Q: A phenylalanine on one of the target's strands offers its ring to a binder, with a tyrosine and an arginine toward one edge of the site. The target is an oligo-1,6-glucosidase from a bioreactor metagenome, possibly just one domain of it.

Target sequence: MSHYKHLIRLRKAQPVYAEGTFELILKNHPQVFAYLRKSDTKQVLVLTNLSRNPCQVDLPTRVANKKWQLLSTNTADMPAVAKRLQMQPYDAWVFEEIG

Starting design, a 94-residue minibinder: DDDDDAAALLAFFALVMPSPRVARRFGRVFGPVMEMVNPYDEAPDRSPEALRALIEELERKKRNTEKSSDPEFKEMMLAILEQRLRALEARERQ

This is the structural model for those sequences.
């Protein structure tokens, strides 16, 4: 069972996943699809590696300088936001802005 | 298993879509896109003809997506299709 029920529960508890404005970032990265979703005073950062190859991600400073908490991931690791990140194949990370 | 990881990524996208309706449409289009592109990502020496055919297929999907009357689906799907096309076109120039 397991992570699908967790993800569904997260969606129900965090309307910002489903609503809010969409802003694409890292538009020129060949492997990464990433965006911000913002409602009211909160933002969610979604980062995904669409490729079978690992990759490096350099986040825009305005994103990297905020405080983020991991909400969900499809990996066993516990990623954290930094200016420079390493993503494994098909990694998907969702962070919520805090403070 | 790479196939399980890709399937987990697709399921993860269903969570982050604006609505269940958008999530279903996204999955129907994006799933096949991943299945077409990911083998090419693993084989950088694929023939120029195979690369061109893939680019043309993604351009067709982009044109079909542009016809949608659903603005949230269009925004997300066009962004992904344009990203994948840009990456493939850069490889074609190499």
């Amino acid at each position: 069972m397991s992570h699908y029920k967790h993800l569904i529960r997260l969606r129900k508890a965090q309307p910002v996943y489903a609503e809010g404005t969409f802003e694409l970032i890292l538009k020129n990265h060949p492997q990464v699809f990433a965006y911000l979703r913002k409602s009211d005073t909160k933002q969610v950062l979604v980062l995904t590696n669409l490729s079978r190859n690992p990759c490096q991600v350099d986040l825009p400073t305005r994103v990297a300088n905020k405080k983020w908490q991991l909400l969900s991931t499809n990996t066993a690791d516990m990623p954290a936001v930094a200016k420079r990140l390493q993503m494994q194949p098909y990694d998907a990370w969702v962070f919520e802005e805090i403070g | 298993d790479d196939d399980d990881d890709a399937a987990a990524l697709l399921a993860f996208f269903a969570l982050v879509m604006p609505s269940p309706r958008v999530a279903r449409r996204f999955g129907r289009v994006f799933g096949p896109v991943m299945e077409m592109v990911n083998p090419y990502d693993e084989a950088p020496d694929r023939s120029p003809e195979a690369l061109r055919a893939l680019i043309e297929e993604l351009e067709r999907k982009k044109r079909n997506t542009e016809k949608s009357s659903d603005p949230e689906f269009k925004e997300m799907m066009l962004a992904i299709l344009e990203q994948r096309l840009r990456a493939l076109e850069a490889r074609e120039r190499q």

How do the two fit together?

A: The structures and outcomes here come from prediction rather than measurement, so any effect on binding is at best a reasonable guess. That phenylalanine, target F33, meets F13 in the binder's first helix and M76, A79 and I80 in its fourth. The first and second helices reach target L50 and Y90. Each mutant is built on, and compared with, the best design so far, called the working design.

Q: Binder E42, in the second helix, forms a salt bridge with target R52. What does E42N do?

A: It ranks far better and becomes the working design. N42 rests against R52 without a charge pair. An exposed salt bridge may be worth little, though the contacts don't explain so large a gain.

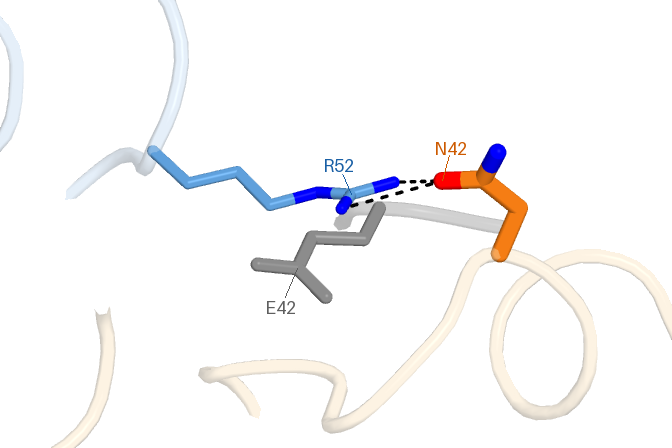
E42N beside target R52, with the old side chain gray, the new one orange and target residues blue. Dashes in these pictures mark polar contacts in a single prediction; the discussion ignores those that don't recur across predictions.

Q: Binder S19, in a loop, only grazes target R11. How does S19E fare?

A: Far worse, with no reliable placement on the target. A nearby arginine doesn't guarantee a use for glutamate; perhaps the loop needs a small residue.

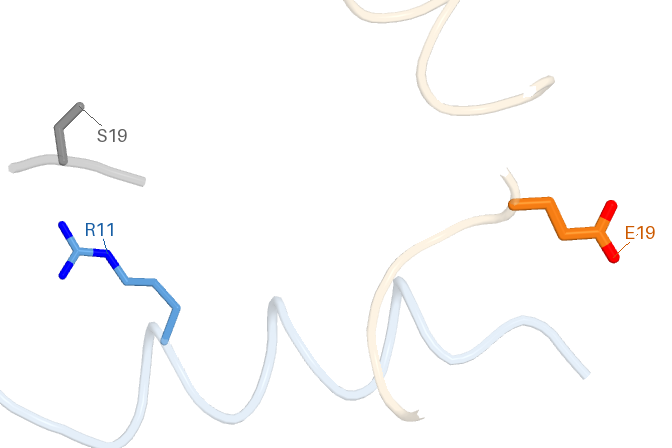
S19E near target R11.

Q: In the same loop, binder M17 has a backbone hydrogen bond to target R11. What about M17Y?

A: This mutant ranks far worse, and its docking is uncertain. Tyrosine could make the same backbone bond, so the bulky, rigid ring is the likelier problem.

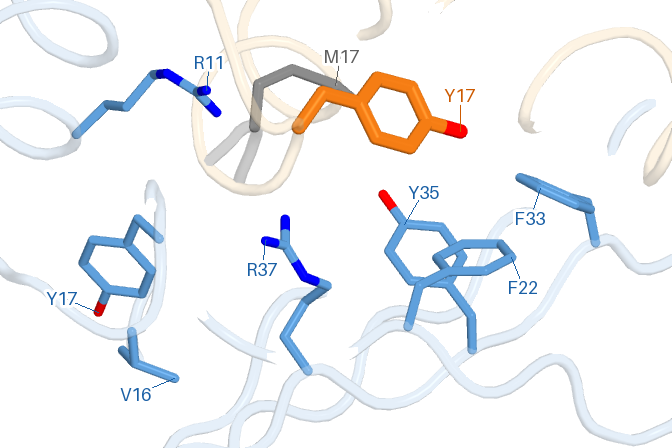
M17Y with target R11, Y17, F22 and Y35 among the surrounding residues.

Q: Binder L15, in the first helix, lies against target L10 and R11, with a backbone hydrogen bond to R11. And L15Q?

A: It ranks better, so Q15 joins N42 in the working design. The glutamine touches target L7 and hydrogen-bonds to R9, while binder F12 moves from target S72 and T73 onto L7, V46 and T48. A long polar side chain probably suits this partly exposed edge.

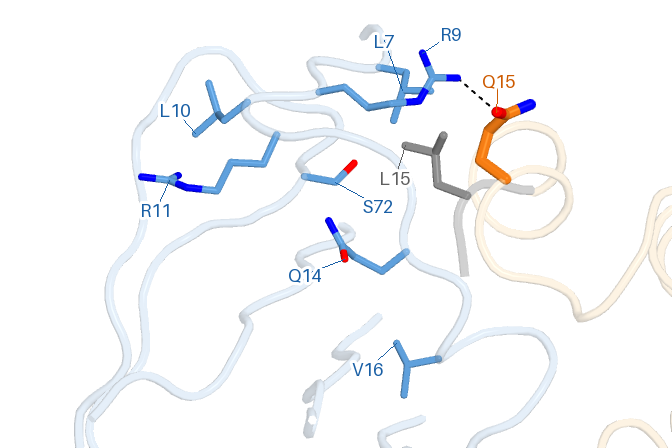
L15Q among target L7, R9, L10 and R11.

Q: Binder A79, in the fourth helix, sits against target F22 and F33. What comes of A79Q?

A: The mutant ranks worse. Q79 reaches target L24 and hydrogen-bonds to the K27 backbone, but binder Q83 loses its hold on target L26 and F33. The longer side chain seems to displace its neighbor.

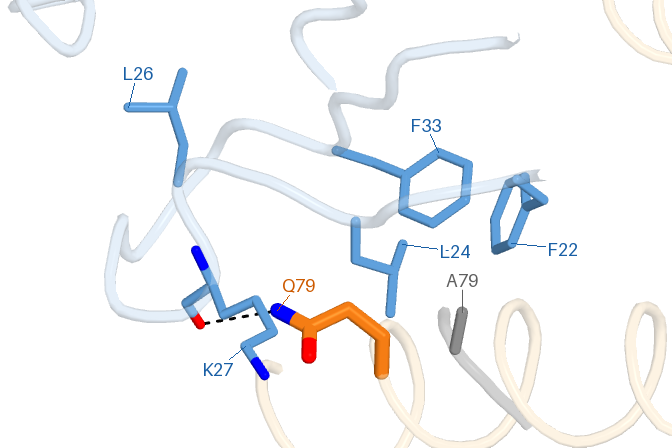
A79Q with target F22, L24, L26, K27 and F33.

Q: At the binder's N-terminus, D1 makes a backbone hydrogen bond to target S2. How about D1L?

A: It ranks far worse, and the prediction settles on no clear arrangement. A greasy side chain may be unwelcome at this exposed tip, but that hardly accounts for the size of the drop.

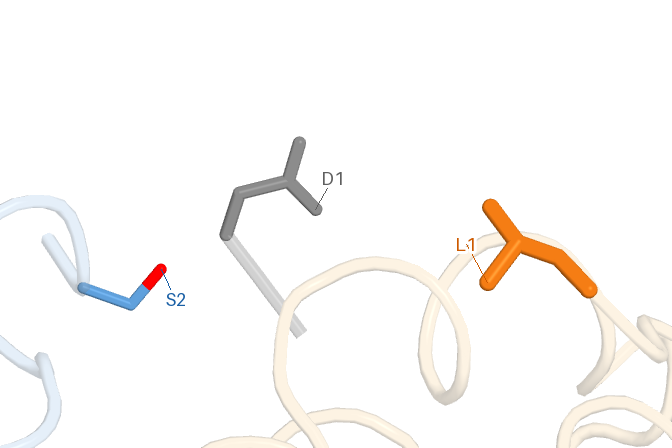
D1L near target S2.

Q: Binder V16, in the first helix, touches target Y17. Where does V16I land?

A: About level, so valine stays. I16 keeps Y17 and adds target V46, while binder F12 slips off L7, V46 and T48. Both residues are branched and hydrophobic, and the gains and losses may cancel.

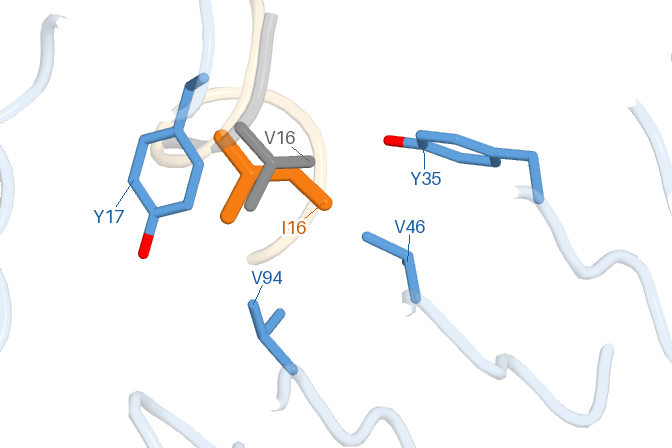
V16I with target Y17, Y35, V46 and V94.

Q: Binder F13, also in the first helix, covers target F33, T48 and L50. What happens with F13N?

A: It ranks far worse. N13 only brushes target Y35 and T48, and binder F12 loses V46 and T48. A small amide presumably cannot replace a ring on this largely nonpolar surface.

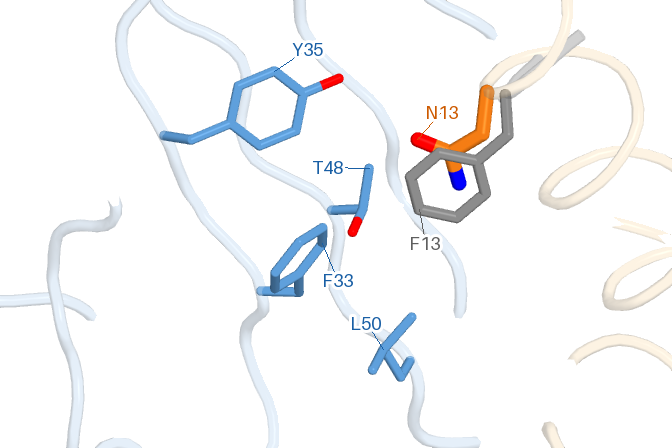
F13N facing target F33, Y35, T48 and L50.

Q: Its neighbor, binder F12, contacts target L7, V46, T48, A92 and V94. What does F12K give?

A: A far worse ranking and no dependable binding mode. Lysine would put a charge among mostly hydrophobic side chains, where shedding water is likely to be costly.

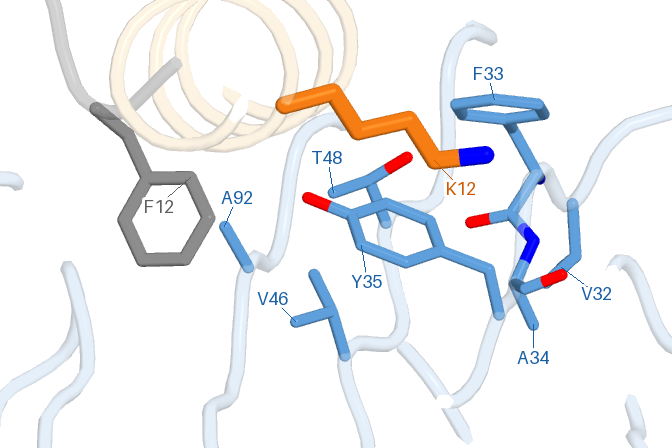
F12K with target V46, T48 and A92 among the residues nearby.

Q: Back at binder D1, with its backbone bond to target S2, what about D1N?

A: It ranks about the same, and aspartate stays. N1 has no lasting target contact, so neither that bond nor the charge looks essential; given the leucine result, being small and polar may be enough. Binder Q15 also loses its bond to target R9, apparently at little cost.

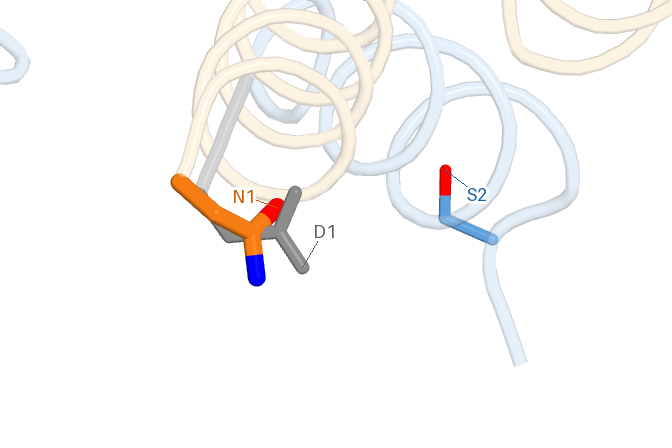
D1N near target S2.

Q: Binder P18, in the loop after the first helix, lightly touches target Y17, A18 and R37. How does P18V do?

A: It ranks far worse, without a trustworthy docked position. Such faint contacts explain little; proline may instead be holding the loop in shape.

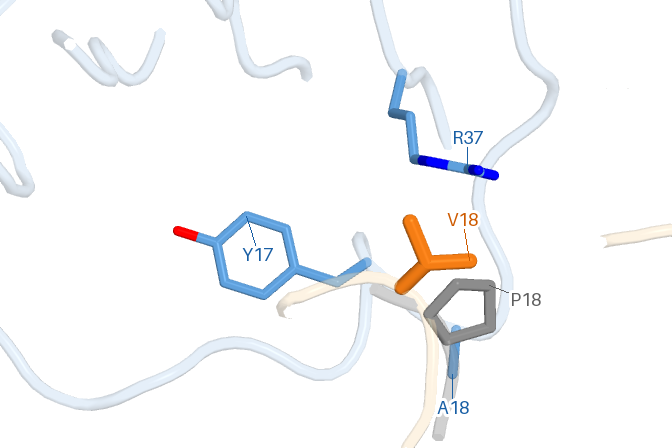
P18V near target Y17, A18 and R37.

Q: Binder I80, in the fourth helix, presses on target F33 and L50. And I80T?

A: Far worse is the result, and the complex is poorly defined. Threonine keeps the branch but is shorter and carries a hydroxyl, probably a poor match for these nonpolar partners.

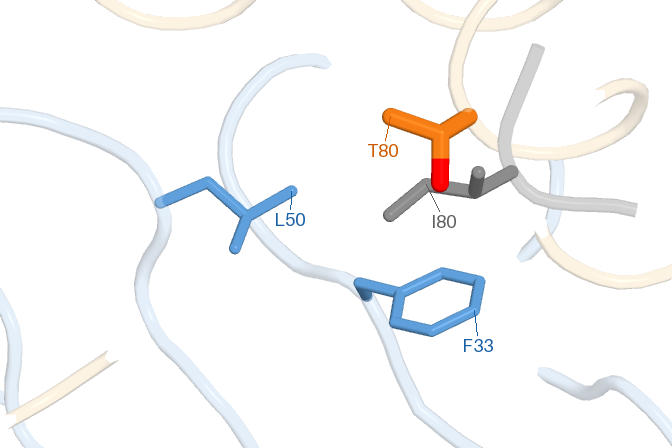
I80T opposite target F33 and L50.

Q: Returning to binder V16, against target Y17, what does V16A do?

A: This mutant ranks far worse. A16 loses Y17 and just skims target Y35, and binder F12 leaves V46 and T48. Since isoleucine is tolerated, the position seems to need at least valine's bulk.

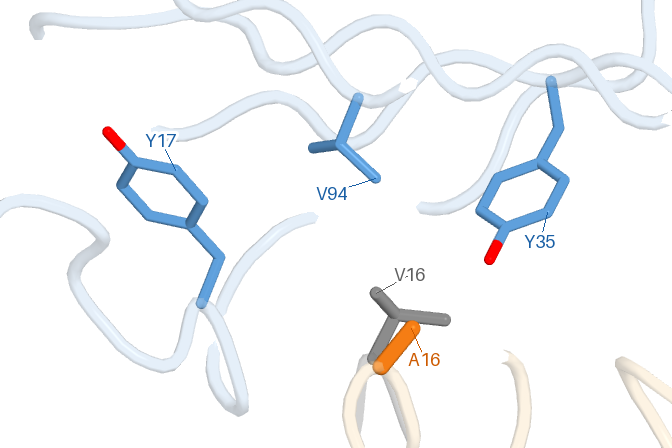
V16A with target Y17, Y35 and V94.

Q: Binder Q15 touches target L7 and hydrogen-bonds to R9 in the working design. What about Q15V?

A: It ranks far worse. V15 keeps L7 but turns to target R11, as leucine did, and binder R84 and R86 lose hydrogen bonds to target H29 and N28. Both nonpolar residues trail glutamine, suggesting a polar preference, and valine's branching may also strain the helix.

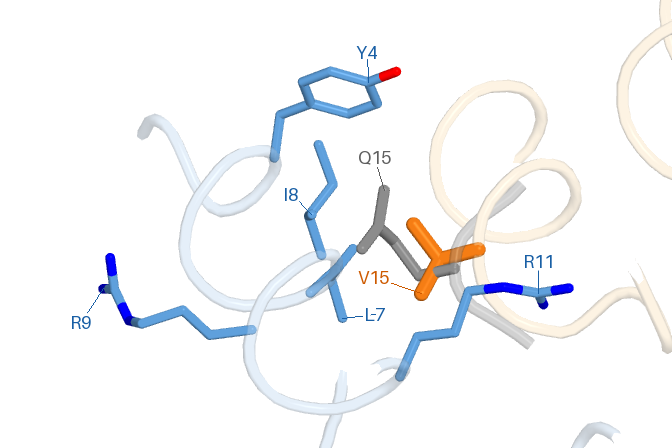
Q15V among target Y4, L7, R9 and R11.

Q: Binder E72, in the fourth helix, makes only glancing contact with target A18. How does E72D rank?

A: Far worse, with no convincing fit to the target. The contacts don't explain it, though aspartate is generally less comfortable in a helix.

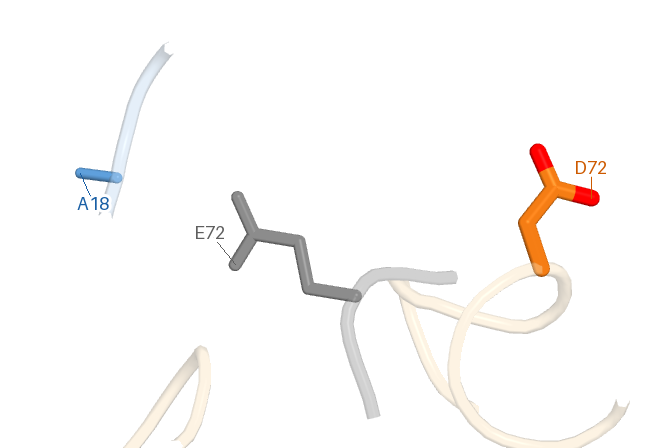
E72D near target A18.

Q: Further along that helix, binder Q83 hydrogen-bonds to the backbone of target L26 and V32 and leans on F33. What follows from Q83A?

A: The mutant ranks far worse. A83 keeps no stable contact, the binder shifts, and its first helix loses contacts with target L7, T48 and Y90. The glutamine's amide probably fixes the binder's position.

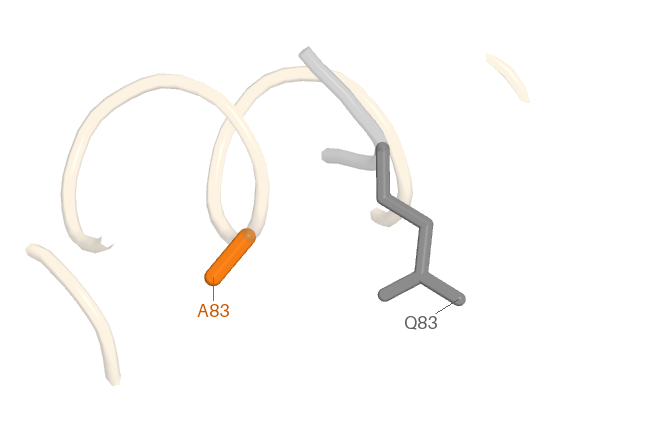
Q83A, with no target residue close enough to be drawn.

Q: Binder M76, in the same helix, lies on target F22 and Y35. What about M76E?

A: It ranks far worse, leaving the binder's placement in doubt. Glutamate has a similar reach, but its charge likely sits badly against aromatic rings that suit methionine.

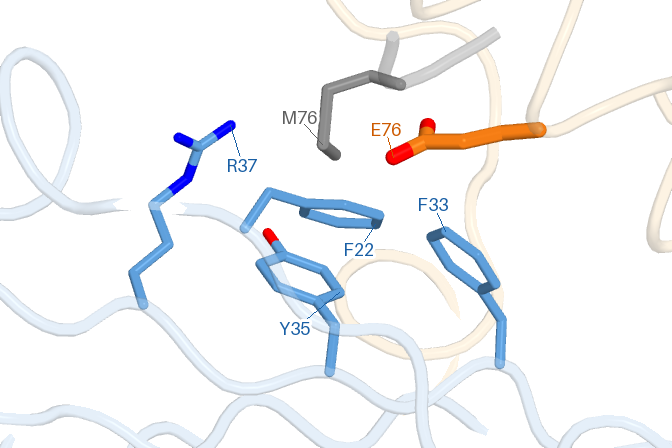
M76E with target F22, F33, Y35 and R37.

Q: Binder D2, at the start of the first helix, touches target Y90 and forms a salt bridge with R52. How does D2Y turn out?

A: Far worse than the working design. Y2 keeps Y90 but loses R52, and the binder shifts, with A6 leaving target Y90 and F12 leaving target L7. This charge pair may help place the helix, or the ring may simply be too large.

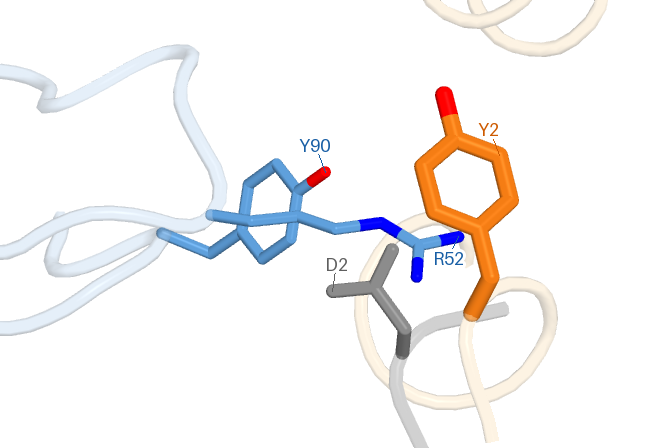
D2Y beside target R52 and Y90.

Q: Binder P39, in the second helix, has no consistent target contact. What does P39A do?

A: It ranks better and is carried forward. A39 barely reaches target R52, but binder N38 trades its hydrogen bond with target Y90 for one to the R52 backbone. Binder A8 gains target K5, and F12 gains target W93. Removing proline may let the helix settle more favorably.

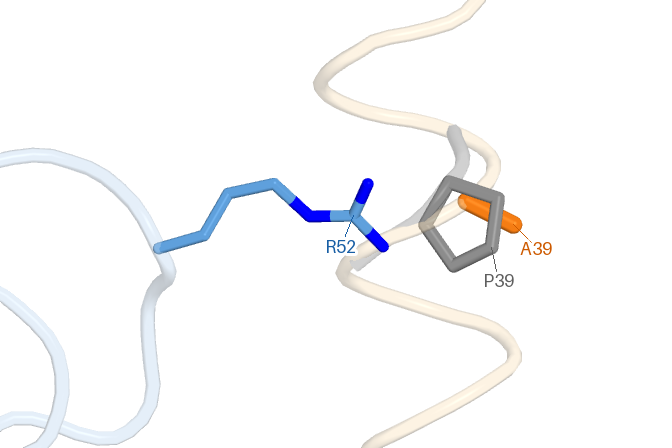
P39A near target R52.

Q: Which design is best overall?

A: The one combining the substitutions E42N, L15Q and P39A. It ranks far better than the start, and its interface is predicted with confidence.

Final sequence: DDDDDAAALLAFFAQVMPSPRVARRFGRVFGPVMEMVNAYDNAPDRSPEALRALIEELERKKRNTEKSSDPEFKEMMLAILEQRLRALEARERQ

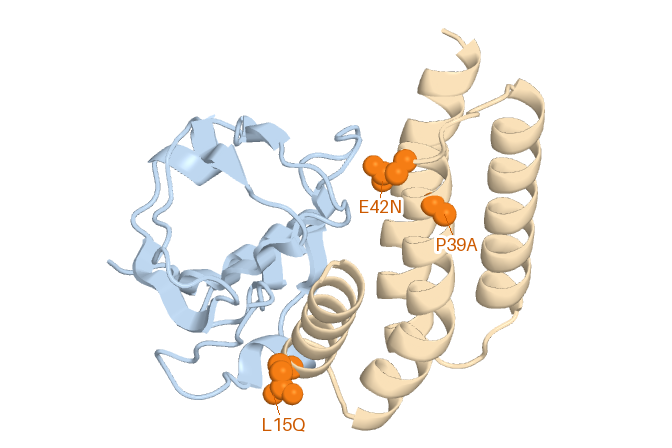
The whole final complex, with the target pale blue, the binder pale orange and the side chains that differ from the start as orange spheres.

Q: What does this target want from a binder?

A: The predictions favor a hydrophobic center. Binder F12 covers target V46, A92 and V94, while F13 and I80 share target F33 and L50. Binder M76 lies on target F22 and Y35, and position 16 needs valine or isoleucine against target Y17. Charged, polar or smaller replacements at these positions all rank far worse.

Around that center, they favor polar side chains: binder Q83 reaching the target's backbone, glutamine at 15, aspartate at 2 near target R52, and neutral asparagine at 42 beside that same arginine. Alanine is preferred to glutamine at 79 and to proline at 39.

They argue against leucine at the binder's N-terminus, against disturbing its M17, P18 and S19 loop, and against shortening its E72. An added hydrogen bond or salt bridge is no guarantee of better predicted binding, and residues that hardly meet the target can still matter greatly.